# Reading a helical binder against the NifU N-terminal domain

The target is the N-terminal domain of a NIF system FeS cluster assembly protein, NifU, from Chloroflexota.

Target sequence: MTDISEEYFSNIYKDVIMDHFRNPRNGEAIDEYDYCREETNPFCGDKISFKIKLSPERVIINVSAVAEGCTVIKAASSLLSVFIEQSSIDELPGKIEKFEQFLKNNDESVGYPELGELSELGIVRQHPVRLKCVLLPVRALNNIINQS

Starting binder sequence: SLKLLKKYAKLLKENYDEIHEIISEVFPDFASDFKHYYNLLRNVDEDDDDLLEYIIEMFIFLIVFIYKKYPDEFLEHFGGYSFIMDIVKKFKNQ

Backbone model:
């Protein structure tokens, strides 16, 4: 059940995750947006606020992803903000669904090349408590999808 | 054993503010995750033994990881805390 190892911590604190934790992309609030969603995990104190501004053609032209909490929620929120930038909001459900499939699938023979650096979050797949840190910003984006 | 893990969890909770302050100042990359595990530990149902054990182990292994990564700085700031040094001694090879 619990799989805690030095390899796990070494993989969490690797370059991509630490870069996005220390240097969050889209980490500042924006004043103009079409959609906003905040989600909180009161059990651990993690928080995420997503704001999205659309062009008239429904392209995501500005993203704000302000996260508070652990290393994983901060890195995941930053990576997701980059993943969705400049996409049509109409493509967002498919993109988020693909990431959700990745998080559920432990078969390493199945590739997810479209995820890019977001796939670095794969270390949490076997750690249900830390997986919740990734799923909180995913929930915020799914709720934005439902509002759009 | 779970009994030993619960003893360390109690000591970590009782000394959290002091330990977190040291981690925030000396090992800042780990401060957010140290707080994260503390919040989990405070809110877990103590009758859920599997989840409680997992959270305590994550907390302990974070401490051990910091020691292994920065042993001199760790000993300088935590060497006077007998229960922290007990944690490192018991768990560094696990």
């Amino acid at each position: 059940m619990t799989d805690i190892s030095e390899e796990y911590f070494s993989n969490i604190y690797k370059d991509v995750i630490m870069d996005h934790f220390r240097n969050p992309r889209n980490g500042e609030a924006i004043d103009e947006y079409d959609y906003c969603r905040e989600e909180t995990n009161p059990f651990c104190g993690d928080k995420i606020s997503f704001k999205i501004k659309l062009s008239p053609e429904r392209v995501i032209i500005n993203v704000s992803a302000v996260a508070e909490g652990c290393t994983v929620i901060k890195a995941a929120s930053s990576l997701l903000s980059v993943f969705i930038e400049q996409s049509s909001i109409d493509e967002l459900p498919g993109k988020i669904e693909k990431f959700e499939q990745f998080l559920k699938n432990n078969d390493e023979s199945v590739g997810y090349p479209e995820l890019g650096e977001l796939s670095e979050l794969g270390i949490v797949r076997q750690h249900p408590v830390r997986l919740k840190c990734v799923l909180l910003p995913v929930r915020a984006l799914n709720n934005i999808i439902n509002q759009s | 054993s779970l009994k030993l893990l619960k003893k360390y969890a109690k000591l970590l909770k009782e000394n959290y503010d002091e330990i977190h302050e040291i981690i925030s100042e000396v090992f800042p990359d780990f401060a957010s995750d140290f707080k994260h595990y503390y919040n989990l530990l405070r809110n877990v149902d103590e009758d859920d033994d599997d989840l409680l054990e997992y959270i305590i182990e994550m907390f302990i292994f974070l401490i051990v990881f910091i020691y292994k990564k920065y042993p001199d700085e760790f000993l300088e700031h935590f060497g006077g805390y007998s229960f922290i040094m007990d944690i490192v001694k018991k768990f560094k090879n696990q």

Every structure described here is a computed model, and every reported effect rests on how a structure prediction model scores the interface, not on a laboratory measurement.

## Y13, I4 and V129

The first variant makes two substitutions in the starting design: F to M at position 30, in the binder's helix 2, and Y to F at position 54, in its helix 3. It is predicted to bind much more weakly than its parent, the best design so far, so the starting design stays in place. In the parent, the binder's F30 rests against the target's Y13, while its Y54 covers the target's I4 and V129. The variant's model does not settle on a trustworthy placement, so no new contacts can be read from it. Both replacements are still hydrophobic, and the old contacts do not explain so large a loss. Nor can the two changes be told apart.

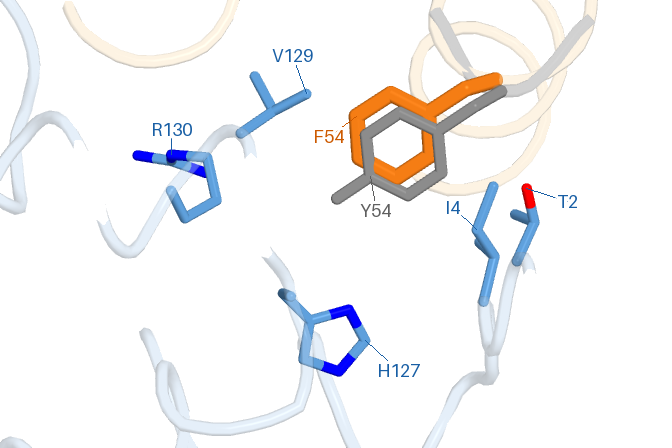
The Y to F substitution at position 54, laid onto the earlier design's pose, with the old side chain in gray, the new one in orange and target residues including I4, H127 and V129 in blue. The close-ups each come from a single predicted structure, whose polar contacts are dashed; the description keeps to bonds found in a majority of the models.

The next variant carries a single substitution in helix 3, E to K at position 57. This one is predicted to bind more tightly, and it becomes the parent. The binder's E57 sits against the target's I4, whereas K57 has no lasting contact with the target at all. The contacts therefore do not account for the gain. One possible reason is charge: the target's first residues include the acidic D3, E6 and E7, and a positive side chain nearby may suit them better than a negative one.

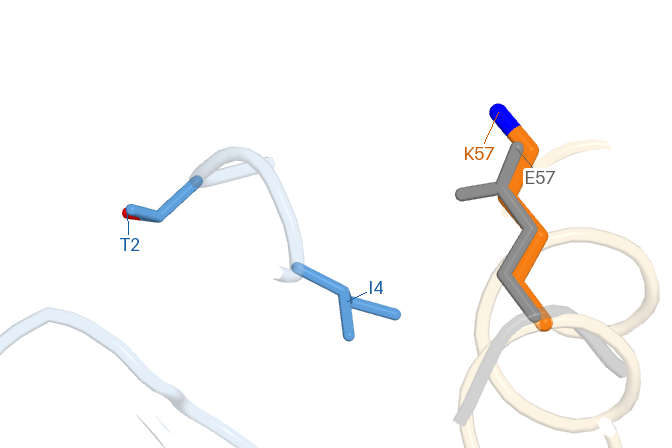
The E to K substitution at position 57, near target residues T2 and I4.

## M18, R22, T71 and R130

Two aspartates of helix 2 change together here: D to S at position 29 and D to L at position 33. The prediction is much weaker binding, and the parent is kept. In the parent, the binder's D29 lies against the target's M18 and forms a salt bridge with R22. Its D33 hydrogen-bonds to the target's Y13 and T71, including T71's backbone, and forms a salt bridge with R130. The variant has no reliable modelled placement, so what S29 and L33 would touch is unknown. A likely reason for the loss is that neither new side chain carries the negative charge that faced R22 and R130, though the pair does not show which aspartate matters more.

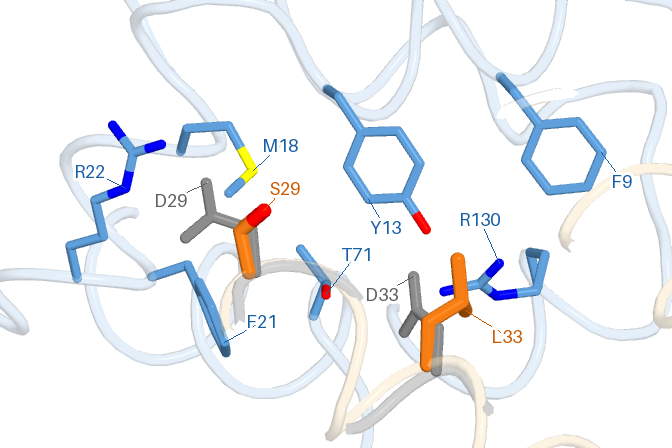
The D to L substitution at position 33 and the D to S substitution at position 29, laid onto the earlier design's pose, near target residues M18, R22, T71 and R130.

## E6, F9, S10 and Y13

At position 65 in helix 3, F is replaced by Y. The variant is predicted to bind about as tightly as the parent, and it is not carried forward. The binder's F65 touches the target's E6, F9, S10 and Y13; Y65 keeps all of these except S10. Elsewhere, the binder's D33 comes to rest against Y13. The two side chains are both large and aromatic, which probably explains why so little changes.

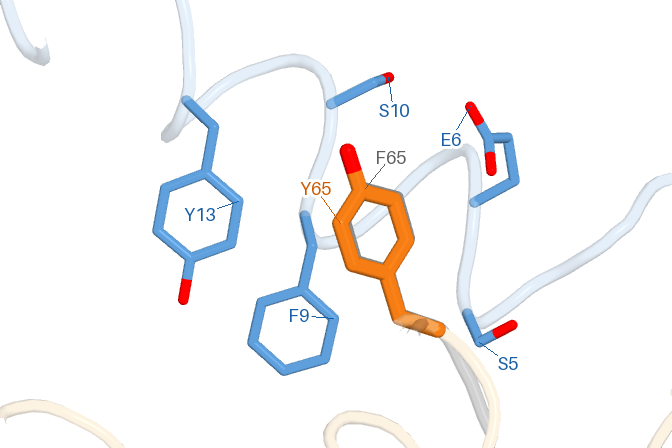
The F to Y substitution at position 65, near target residues E6, F9, S10 and Y13.

The same position is then tested with a much smaller side chain, F to S. With it, the design is predicted to bind much more weakly, and the parent remains. Of the four target residues that F65 covers, S65 makes only a marginal contact with F9. New contacts appear nearby, from the binder's M58 to the target's R130 and from its K68 to E6, but they do not make up the difference. Serine is small and polar, so it probably leaves much of this largely aromatic surface uncovered.

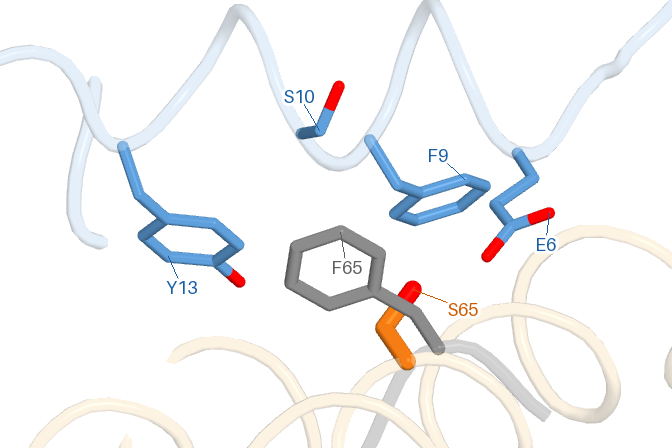
The F to S substitution at position 65, near target residues E6, F9, S10 and Y13.

Helix 2 now takes two substitutions, F to L at position 30 and Y to F at position 37. The pair is predicted to bind more tightly than the parent and replaces it. The binder's L30 still lies against the target's Y13, as F30 did. Its Y37 had both a hydrogen bond to the target's R130 and packing against it; F37 gives up the hydrogen bond, stays against R130 and also reaches F9. The binder's D33, M58 and K68 gain contacts with Y13, R130 and E6 respectively. The added contact between two aromatic rings, F37 and F9, may contribute, but the two substitutions arrive together and neither can claim the gain.

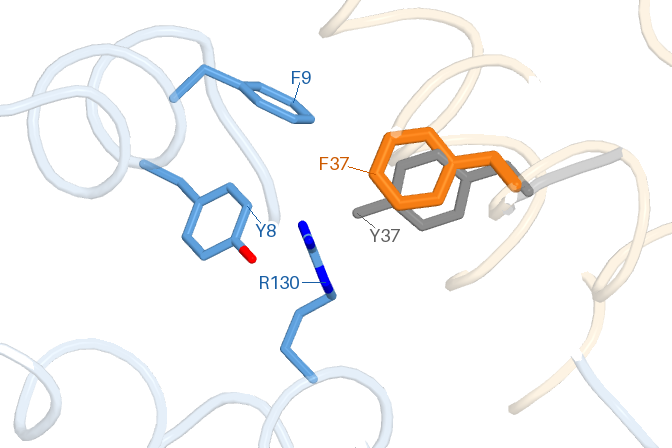
The Y to F substitution at position 37, near target residues Y8, F9 and R130.

## C44, D46 and C70

Position 36 in helix 2 changes from H to N, with nothing else altered. The variant is predicted to bind much more weakly, and the parent stays. The binder's H36 lies against the target's C44 and C70 and hydrogen-bonds to D46. N36 keeps the D46 hydrogen bond and the C70 contact and even adds a hydrogen bond to R130, but it loses C44. The binder's D33 also loses its packing against Y13. Asparagine is smaller than histidine and has no ring, so it probably covers the cysteines less well, and the extra hydrogen bond does not compensate.

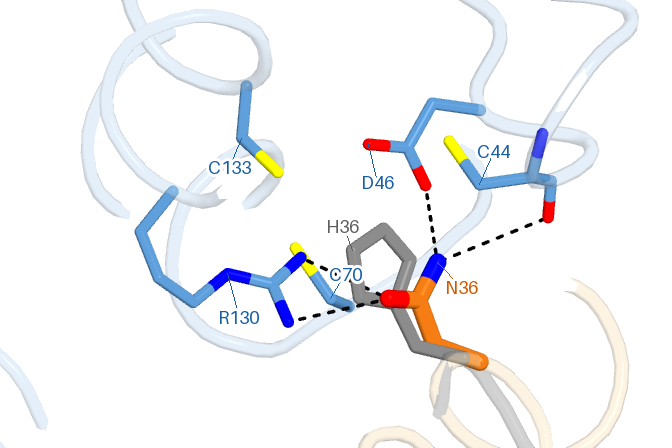
The H to N substitution at position 36, near target residues C44, D46, C70 and R130.

A triple variant repeats H to N at position 36 and adds two helix 3 substitutions, L to H at position 62 and F to Y at position 65. Again the prediction is much weaker binding, and the parent is unchanged. N36 shows the same contacts as before. The binder's L62 touches the target's F9 and Y13; H62 keeps F9 and hydrogen-bonds to Y13. Y65 retains F9 and Y13 but not S10. The binder's D33 loses its salt bridge with R130 and its packing on Y13, and S32 loses C70. The H36 substitution is enough on its own to weaken the prediction this much, so the trio says little about position 62.

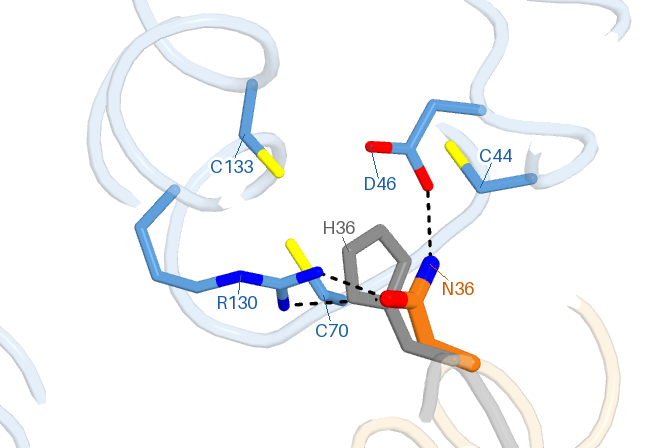
The H to N substitution at position 36 in the triple variant, near target residues C44, D46, C70 and R130.

## I4, V129 and K132

Three helix 3 substitutions come together: L to E at position 51, Y to E at position 54 and F to Y at position 65. The variant is predicted to bind more tightly and becomes the parent. The binder's L51 had rested on the target's M1; E51 instead forms a salt bridge with K132. Its Y54 had touched M1, I4, H127 and V129, with a hydrogen bond to H127. E54 keeps I4 and V129 and hydrogen-bonds to V129's backbone. Y65 holds F9, S10 and Y13 and adds E6. The binder's I55 gains V129, and M58 gains F9 and H127, while S32 loses F21 and C70. The new charge pairing with K132 is a plausible contributor, but the trio does not isolate it.

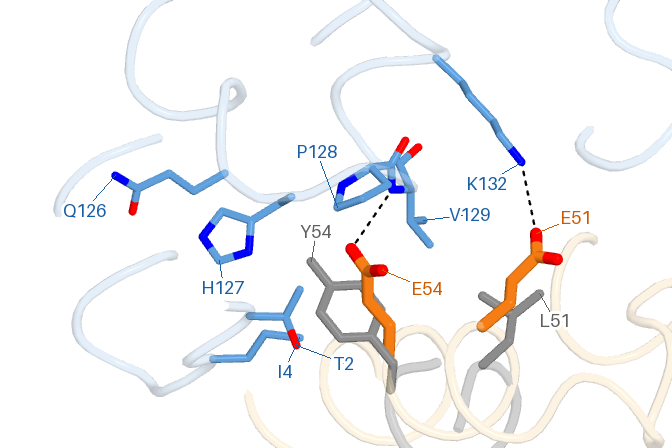
The Y to E substitution at position 54 and the L to E substitution at position 51, near target residues I4, H127, V129 and K132.

Another trio follows: L to I at position 30, N to I at position 43 and E to V at position 54. It is predicted to bind much more weakly, so the parent holds. I30 keeps its place against the target's Y13. The binder's N43 had hydrogen-bonded to the backbone of the target's F43 as well as resting on its side chain; I43 only rests there. V54 touches M1 and I4 but loses V129 and the hydrogen bond to its backbone. The binder's E51 also loses its salt bridge with K132, L40 loses F43, and I55 loses V129. Isoleucine and valine cannot make side-chain hydrogen bonds, which may be part of the cost, though the share of each substitution is unknown.

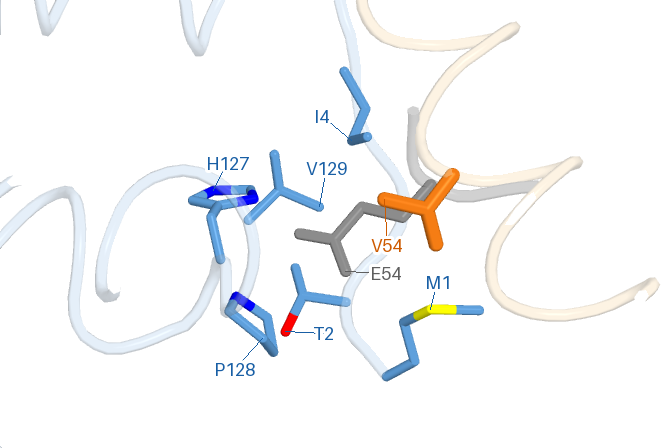
The E to V substitution at position 54, near target residues M1, I4, H127 and V129.

## R22, T71 and R130

Next, D to Y at position 29 is combined with E to Q at position 51. Predicted binding is much weaker, and the parent is retained. In the parent, the binder's D29 touches the target's M18 and F21 and forms a salt bridge with R22, while E51 pairs with K132. No dependable placement emerges for the variant, so its contacts cannot be compared. Both new side chains are neutral, and losing one or both charge pairings may contribute.

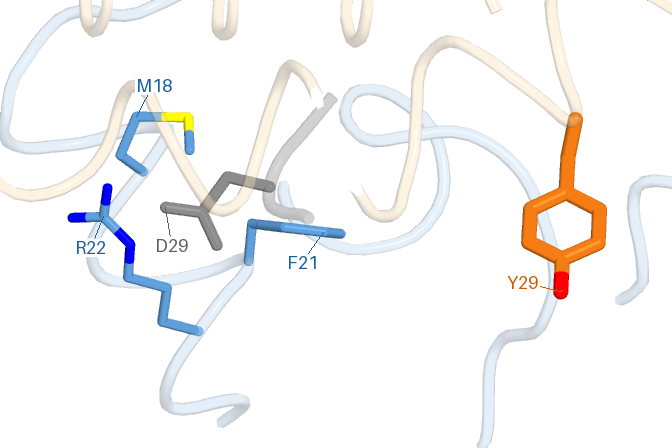
The D to Y substitution at position 29, laid onto the earlier design's pose, near target residues M18, F21 and R22.

Position 33 is then changed alone, from D to Y. The result is a variant predicted to bind much more weakly, and the parent does not change. The binder's D33 hydrogen-bonds to Y13 and T71, including T71's backbone, touches T71 and forms a salt bridge with R130. The new model is too uncertain to show what Y33 does instead. Tyrosine is bulky and uncharged, so it cannot replace the salt bridge and may not fit where aspartate did.

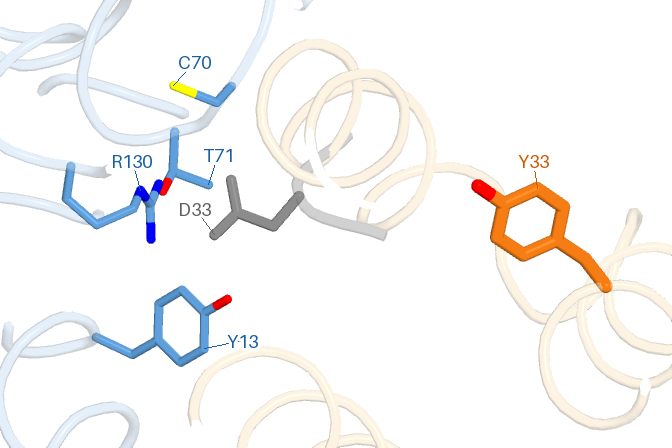
The D to Y substitution at position 33, laid onto the earlier design's pose, near target residues Y13, C70, T71 and R130.

## I4, Y8, F9 and H127

In helix 3, M becomes I at position 58. This single substitution is predicted to make binding much weaker, and the parent remains. The binder's M58 reaches the target's I4, Y8, F9, H127 and R130. I58 keeps I4 and R130 and gains V129, but loses Y8, F9 and H127. Around it, the binder's L40 loses F43, and both E54 and K57 lose I4. Isoleucine is hydrophobic too, but its shorter, branched side chain probably cannot span as many residues as methionine's.

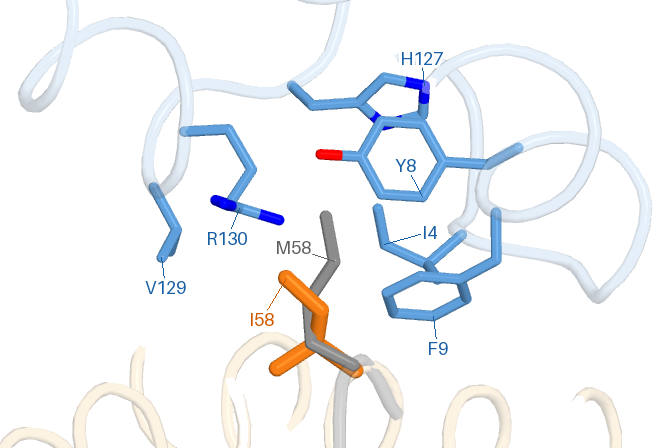
The M to I substitution at position 58, near target residues I4, Y8, F9, H127 and V129.

Three helix 3 positions change in the following variant: E to V at position 54, M to L at position 58 and Y to E at position 65. It is predicted to bind much more weakly and is not adopted. The parent's E54 holds I4 and V129, M58 spans its five target residues, and Y65 covers E6, F9, S10 and Y13. With no credible placement for the variant, the new contacts are unknown. Putting a negative charge at position 65, close to the target's acidic E6, may be unfavorable, but the effect cannot be assigned to any one substitution.

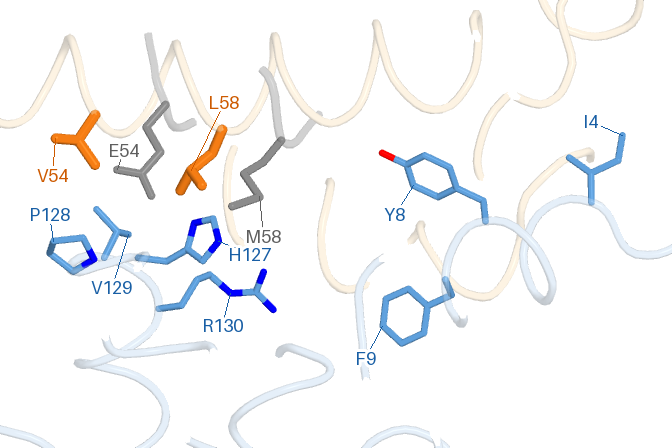
The M to L substitution at position 58 and the E to V substitution at position 54, near target residues I4, Y8, F9, H127 and V129.

## M18, F9 and R130

Helix 2 receives D to P at position 29 and F to H at position 37. Predicted binding is about as tight as the parent's, and the parent is kept. P29 stays against the target's M18 but loses F21 and the salt bridge with R22. H37 stays against R130 but loses F9. The binder's M58 gains V129, while H36 loses C133 and E54 loses both I4 and its hydrogen bond to V129's backbone. Part of each original contact survives, which may help, yet the contacts do not fully explain why these losses cost so little.

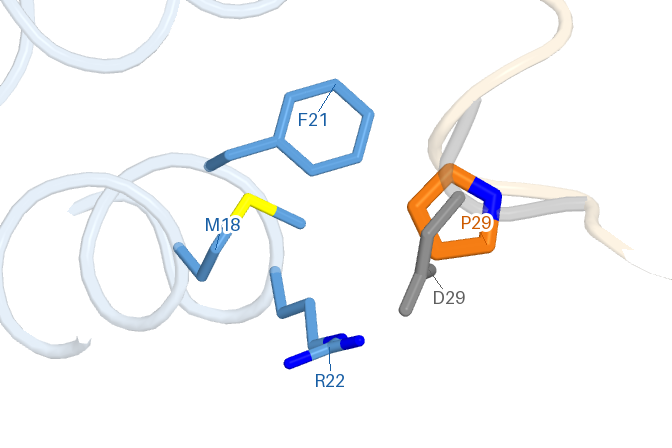
The D to P substitution at position 29, near target residues M18, F21 and R22.

The best design overall is therefore the parent established by the L51, Y54 and F65 substitutions, which also carries K57, L30 and F37. It is predicted to bind much more tightly than the starting design.

Best binder sequence: SLKLLKKYAKLLKENYDEIHEIISEVFPDLASDFKHFYNLLRNVDEDDDDELEEIIKMFIFLIVYIYKKYPDEFLEHFGGYSFIMDIVKKFKNQ

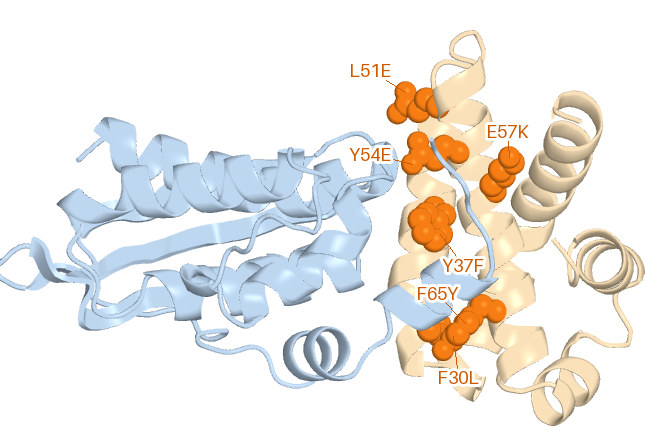
The whole final complex, with the target in pale blue, the binder in pale orange and the side chains that differ from the start as orange spheres.

## What this target wants from a binder

The predictions favor an aspartate at binder position 33, facing the target's Y13, T71 and R130. Tyrosine there is unfavorable by itself, and leucine fails in a pair. They also favor histidine at position 36, against C44 and C70 and near D46; asparagine is a poor substitute even though it can still hydrogen-bond.

On helix 3, position 58 calls for a long, flexible hydrophobic side chain. Methionine serves well, isoleucine alone does not, and leucine appears only in an unsuccessful trio. Position 65 needs a large aromatic side chain over F9 and Y13: phenylalanine and tyrosine are nearly interchangeable, while serine is far too small. Lysine is preferred to glutamate at position 57, although its contacts do not show why.

Other lessons are more tentative because the substitutions came in groups. Leucine at position 30 and phenylalanine at position 37 arrive together in an improved design, as do glutamates at positions 51 and 54, near K132 and V129. Valine at position 54 appears only in variants predicted to be much weaker. Position 29 is the least settled: its salt bridge with R22 looks useful, but proline is tolerated in one pairing.

Overall, the predictions favor matching negative charge to R130, covering the F9 and Y13 surface with aromatic and hydrophobic side chains, and avoiding replacements that are too small or too short to keep the contacts already made.